The target is 60S ribosomal protein L23a.

Target sequence: MCVDQYCLIKYPLTTIMSGPSAMKKIEDNNTLVFIVDKRANKPMIKMAVKKLYDIEIAKVNTLIRPDCEKKAYVRIAPDYDALDTANKIGII

Starting binder sequence: SKKKKLAKKVEKAKKLLKRVISKMPDEEKKKVISHYAVFLLGAMKALNKPDASDKEIEHQFRQLDVVIENLQELLAALEAEEEANQ

Co-folded model of the target and the binder:
């Protein structure tokens, strides 16, 4: 069974464009989307994302896609400061 | 050398993100930053660990590959909208 964060969190699905405008579907919920191990439950996913990115997680929702991959919607805690993160990485 | 490759990916992603947000009003900047900056922070933390495993470095590399692809698509769409609005 795959139990570490590198196995549980496979890759992100963070495409934020849809429709005819580049800005139309930019989500304002601070929600990250991942493809995850099918056997991962919500507490496992929450812990893995916290370990990978050192952020507090408010909620995890999952679904199984028609191709049998598991998709996780990971909502970052509402007190998350995106601009502080941007300063830390040096983009502003 | 894997850390060197990851560091180059981080710099590429930073440049792309800076270009993308420079084309947006301030409200939209926050949304894009909140969506993508955590992946840069994760990769930078891995680079700062003297004992980061190859597994960790490769995982962060895979995450940034997706991020860079998404930012490139977003930048292209923003540039296309600018041309269409002239």
């Amino acid at each position: 069974m795959c139990v570490d964060q590198y196995c549980l969190i496979k890759y992100p699905l963070t495409t934020i464009m849809s429709g005819p405008s580049a800005m139309k579907k930019i989500e304002d919920n601070n929600t990250l989307v991942f493809i995850v191990d099918k056997r991962a439950n919500k507490p496992m996913i929450k812990m893995a994302v916290k370990k990978l990115y050192d952020i507090e997680i408010a909620k995890v929702n999952t679904l199984i896609r028609p191709d049998c991959e598991k998709k996780a919607y990971v909502r970052i805690a509402p007190d998350y400061d995106a601009l502080d993160t941007a300063n830390k990485i040096g983009i502003i | 050398s894997k850390k060197k490759k990851l560091a180059k990916k981080v710099e590429k992603a930073k440049k792309l993100l800076k270009r993308v947000i420079s084309k947006m009003p301030d409200e939209e900047k926050k949304k894009v930053i909140s969506h993508y900056a955590v992946f840069l922070l994760g990769a930078m933390k891995a680079l700062n660990k003297p004992d980061a495993s190859d597994k960790e470095i490769e995982h962060q590399f895979r995450q940034l590959d997706v991020v860079i692809e998404n930012l490139q698509e977003l930048l292209a769409a923003l540039e296309a909208e600018e041309e269409a609005n002239q």

All structures and binding changes here are computed predictions, not measurements.

Q: What does Gln63Met + Asn70Gln do to the starting binder?

A: Predicted binding is stronger. Met63 gives up hydrogen bonds to the target's Lys10 backbone and Tyr53, and nestles against Tyr11, Pro12 and Phe34, a patch suited to a nonpolar chain. Gln70 trades a hydrogen bond to target Thr14 for one to the Pro12 backbone. Either edit may be responsible. This design becomes the parent, the best so far, on which further edits are made.

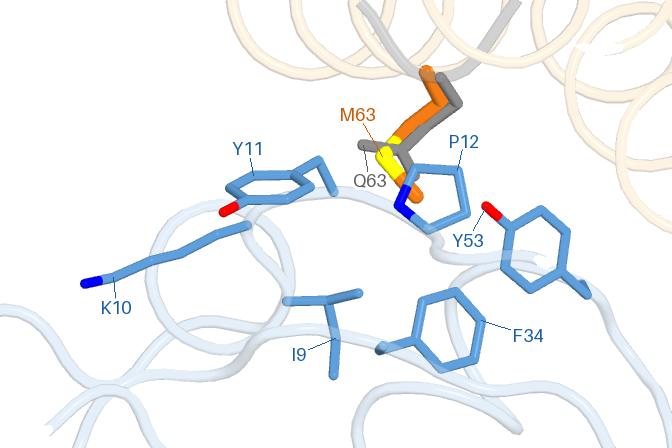
Gln63Met by target Tyr11, Pro12 and Phe34, with the old side chain gray, the new one orange and target residues blue. Each close-up shows one of several predicted models, with close polar atoms joined by dashes; a bond that most other predictions lack is treated as absent in the text.

Q: How does Leu17Met + Val32Ala + His35Glu compare with the parent?

A: It is predicted to be beneficial, and all three edits are carried forward. Where His35 leaned on target Ile16, Glu35 hydrogen-bonds to both the backbone and side chain of target Thr15, a plausible source of the gain. Met17 still touches target Ile91, and position 32 makes little contact either way.

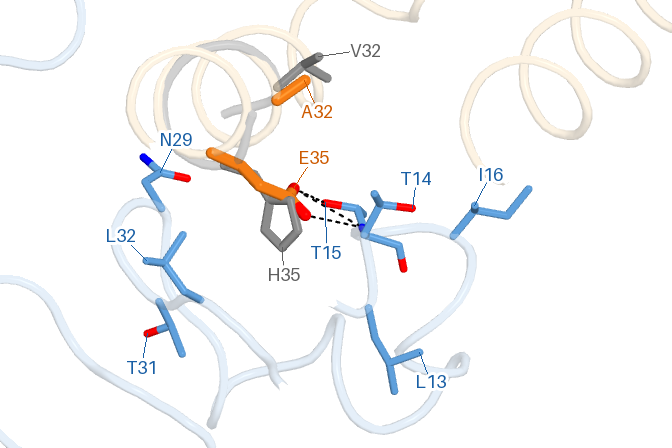
His35Glu + Val32Ala near target Thr14, Thr15 and Ile16.

Q: What follows from Val38Pro + Val66Thr?

A: Predicted binding is weaker, so the parent stays. Val38 sits among target Leu32, Tyr53, Ile55 and Tyr80; proline reaches only Leu32 and may also strain the binder's second helix. Thr66 keeps target Pro12 but loses Tyr11.

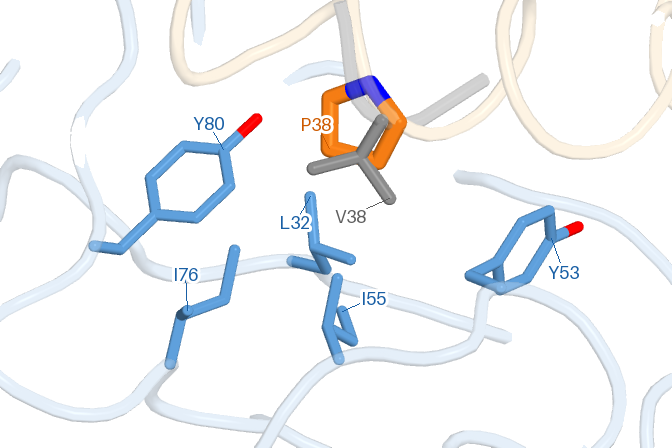
Val38Pro with target Leu32, Tyr53, Ile55 and Tyr80.

Q: And Lys14Leu + Val38Ala + Glu56Leu?

A: These edits are predicted to be deleterious. Ala38 seems too small for its hydrophobic pocket, losing target Tyr53 and Ile55. Leu14 cannot make lysine's hydrogen bond to the target's Ile89 backbone, while Leu56 stays against target Tyr6.

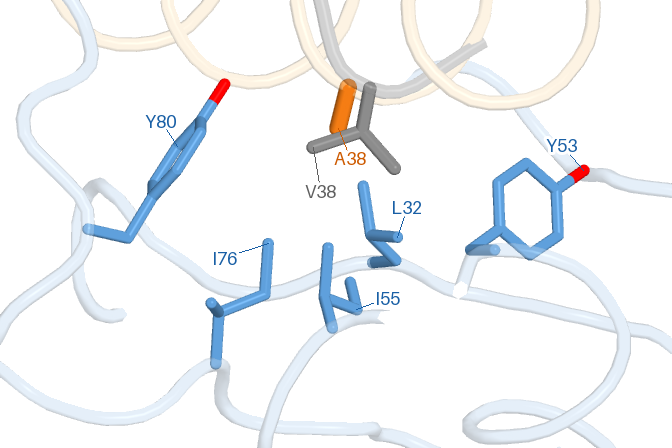
Val38Ala with target Leu32, Tyr53, Ile55 and Tyr80.

Q: How does Lys18Ala + Glu35Phe + Leu41Phe fare?

A: Predicted binding is much weaker. Phe35 reaches target Leu32 but forfeits the hydrogen bonds to Thr15, and Ala18 lets go of target Ile91. Phe41 adds contact with target Tyr53, yet the new aromatic packing apparently cannot cover the losses.

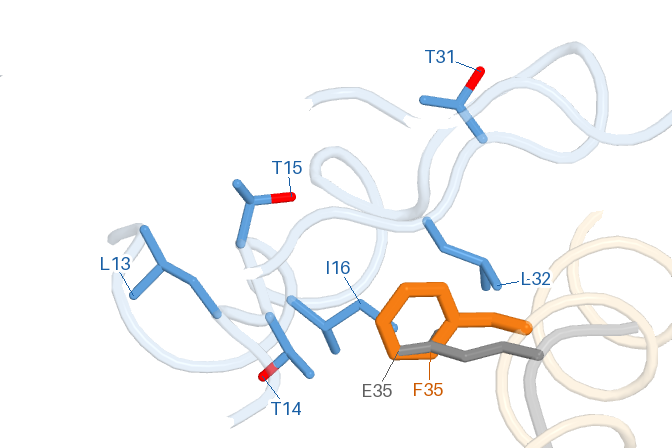
Glu35Phe near target Thr14, Thr15 and Leu32.

Q: What about Lys18Arg + Val38Pro + Glu73Arg?

A: The combination is predicted to be deleterious. Pro38 again retains only Leu32 of the target pocket, and Arg73 loses target Met17, although Arg18 gains a hydrogen bond to the target's Gly90 backbone. The recurring proline is the likeliest cause.

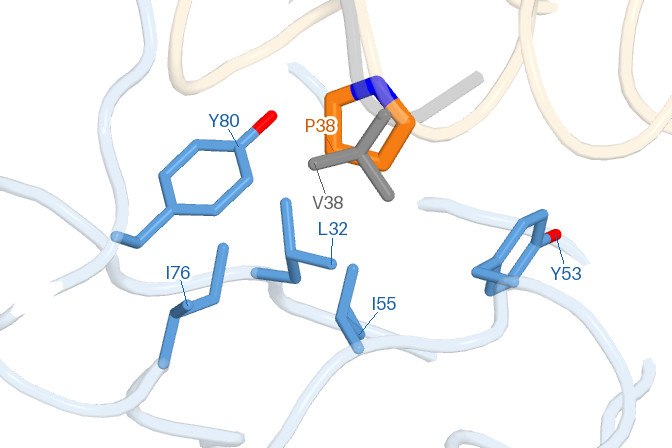
Val38Pro beside target Leu32, Tyr53 and Tyr80.

Q: What is the effect of Met17Leu + Lys30Glu + Lys45Arg?

A: Predicted binding is weaker. Arg45 still touches target Asp54 but lacks lysine's salt bridge to it and hydrogen bond to the target's Lys51 backbone. Contacts at binder positions 17 and 30 hardly change, though the charge reversal at 30 could matter.

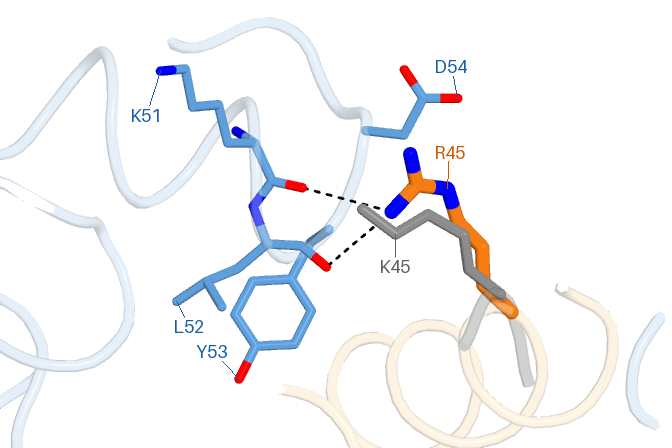
Lys45Arg near target Lys51, Leu52 and Asp54.

Q: What happens with Lys30Arg + Lys45Arg?

A: This pair is predicted to be neutral and is not kept. Here Arg45 preserves the salt bridge to target Asp54 while dropping the backbone hydrogen bonds, and Arg30 rests on target Asn29. Arginine at 45 thus looks tolerable, and may not explain the previous result alone.

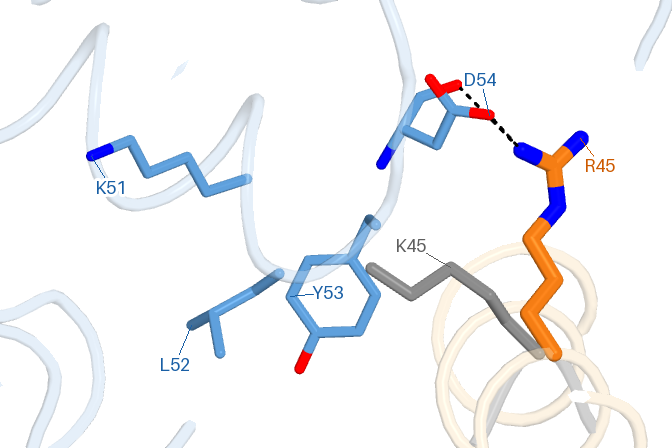
Lys45Arg beside target Lys51 through Asp54.

Q: How does Lys31Ala + Glu56Gln + Glu73Asp compare?

A: Predicted binding is about the same, and the parent stands. Ala31 sheds a salt bridge to target Glu27, Asp73 loses target Met17, and Gln56 remains on target Tyr6. The lost contacts appear dispensable.

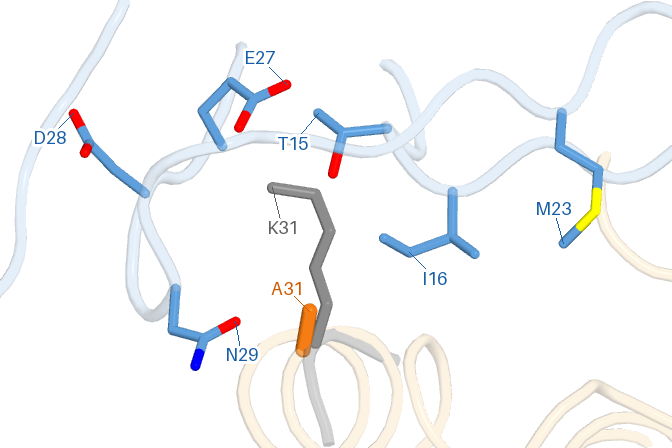
Lys31Ala near target Thr15, Glu27 and Asn29.

Q: What does Gln60Arg + Val67Met do?

A: It is predicted to be neutral, so neither edit is retained. Arg60 keeps the hydrogen bond to the target's Leu52 backbone and adds packing there, while Met67 leaves target Pro12 and Thr14. The effects may cancel, or both may be small.

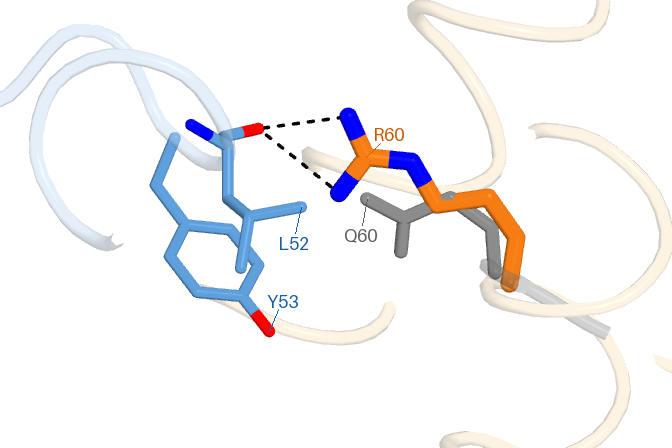
Gln60Arg beside target Leu52 and Tyr53.

Q: And Leu40Lys + Glu73Ala + Leu74Asn?

A: Predicted binding is far weaker. Lys40 puts a charge where leucine lay against target Ile89, and binder Lys14 also loses its hold on target Ile89 and Ile91. Disturbing this nonpolar patch is a likely cost. Asn74 swaps packing on target Ile16 for hydrogen bonds to the Ile16 and Met17 backbones, while Ala73 loses contact.

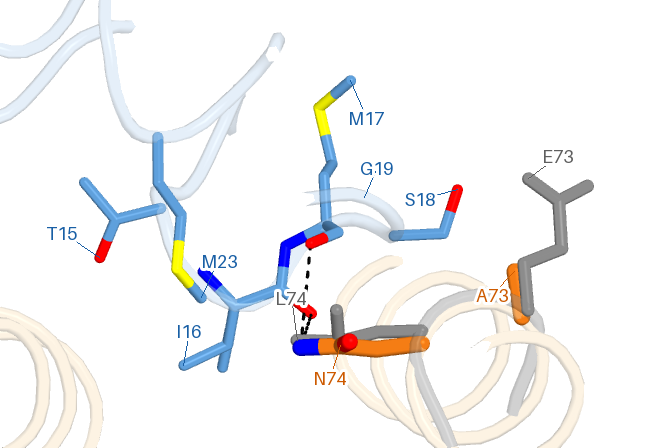
Leu74Asn + Glu73Ala near target Ile16 and Met17, with the old binder overlaid on the new pose.

Q: What comes of Lys31Asn + Phe39Ile?

A: The pair is predicted to be deleterious. The Phe39 ring spans target Pro12, Phe34 and Tyr53, whereas isoleucine meets only Pro12. Asn31 loses the salt bridge to target Glu27, but that loss was tolerated with Ala31, which points to position 39.

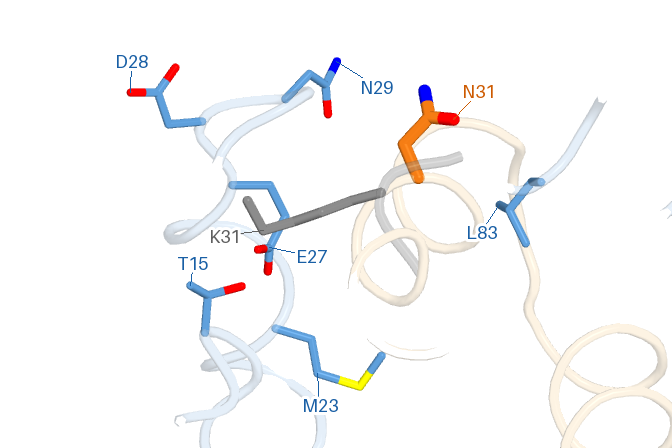
Lys31Asn near target Thr15, Glu27 and Asn29.

Q: How does Glu35Phe + Phe39Ala + Gln70Asn fare?

A: Predicted binding is much weaker, and the binder shifts on the target. Phe35 loses the bonds to target Thr15, Ala39 only grazes target Tyr53, and the shorter Asn70 no longer hydrogen-bonds to target Pro12 or Thr14. With neighbouring anchors removed together, their shares cannot be separated.

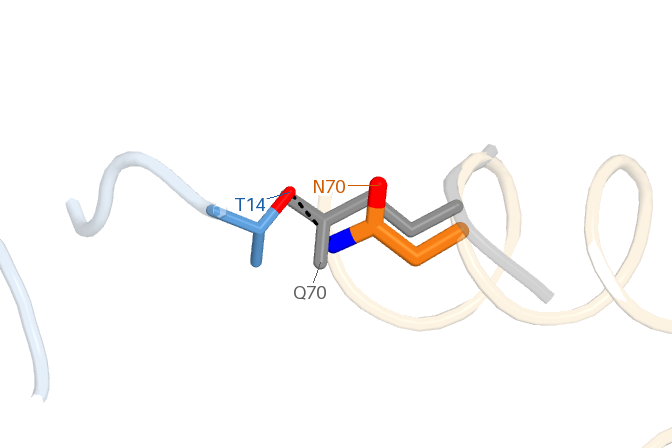
Gln70Asn by target Thr14, with the old binder overlaid on the new pose.

Q: What is the effect of Glu28Phe + Lys31Ile + His59Phe?

A: Predicted binding is stronger, and this design becomes the parent. Glu28 had no lasting contact, but Phe28 lies against target Ile16, Met23, Lys24 and Lys25. Ile31 gives up the salt bridge and joins it on target Ile16 and Lys25. Phe59 exchanges backbone hydrogen bonds for added packing on target Ile9, keeping Tyr6 and Leu52. Together they probably bury more nonpolar surface.

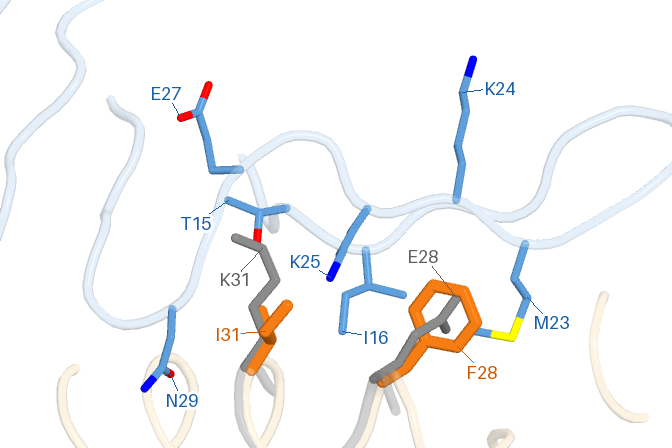
Lys31Ile + Glu28Phe near target Ile16, Met23, Lys24 and Lys25.

Q: What about Phe28Tyr + Val38Gln?

A: These edits are predicted to be strongly deleterious. Gln38 hydrogen-bonds to target Tyr80 but abandons Leu32, Tyr53 and Ile55, suggesting that an amide suits this pocket poorly. Tyr28 gains a bond to the target's Met23 backbone and loses Ile16.

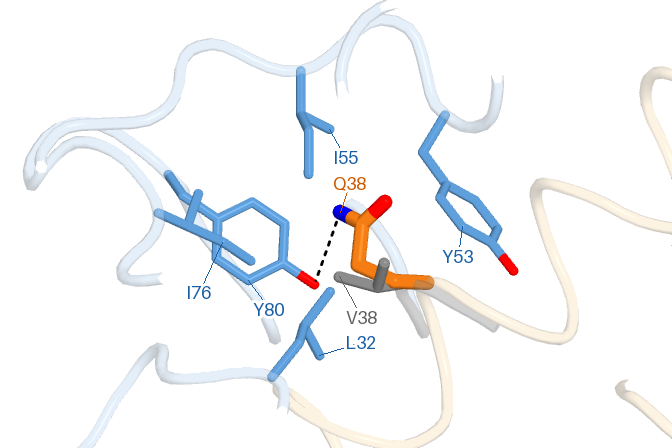
Val38Gln with target Leu32, Tyr53, Ile76 and Tyr80.

Q: What happens with Val38Thr + Lys45Trp + Gln70Leu?

A: Predicted binding is far weaker. Thr38, valine-sized but polar, bonds to target Tyr80 and loses Ile55. Trp45 removes the positive charge beside target Asp54, and Leu70 cannot make glutamine's hydrogen bonds to target Pro12 and Thr14. Any of these could contribute.

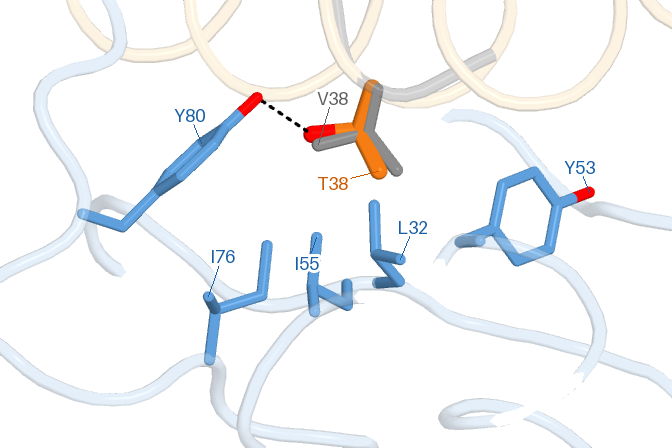
Val38Thr with target Leu32, Tyr53, Ile55 and Tyr80.

The best design overall carries Leu17Met + Glu28Phe + Lys31Ile + Val32Ala + His35Glu + His59Phe + Gln63Met + Asn70Gln, and its predicted binding is much stronger than the starting binder's.

Final sequence: SKKKKLAKKVEKAKKLMKRVISKMPDEFKKIAISEYAVFLLGAMKALNKPDASDKEIEFQFRMLDVVIEQLQELLAALEAEEEANQ

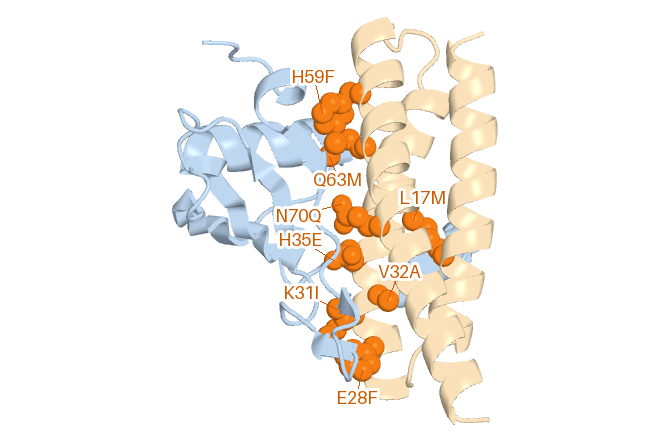
The final complex, with the target pale blue, the binder pale orange and side chains that differ from the start as orange spheres.

The predictions favor a hydrophobic centre on the binder's second and third helices: valine at 38 for the target's Leu32, Tyr53, Ile55 and Tyr80 pocket, and phenylalanine at 39 with methionine at 63 over target Pro12 and Phe34. Alongside, they favor hydrogen-bonding side chains, Glu35 and Gln70, for the target's Pro12 to Thr15 stretch. Further out, the preferred design has nonpolar residues at 28 and 31 by target Ile16, at 59 by target Tyr6 and at 40 by target Ile89, plus a positive charge at 45 near target Asp54.

The predictions disfavor proline, alanine or polar residues at 38, smaller side chains at 39, phenylalanine at 35, lysine at 40 and replacing Gln70. Because edits always come in groups, each single-position preference remains an inference.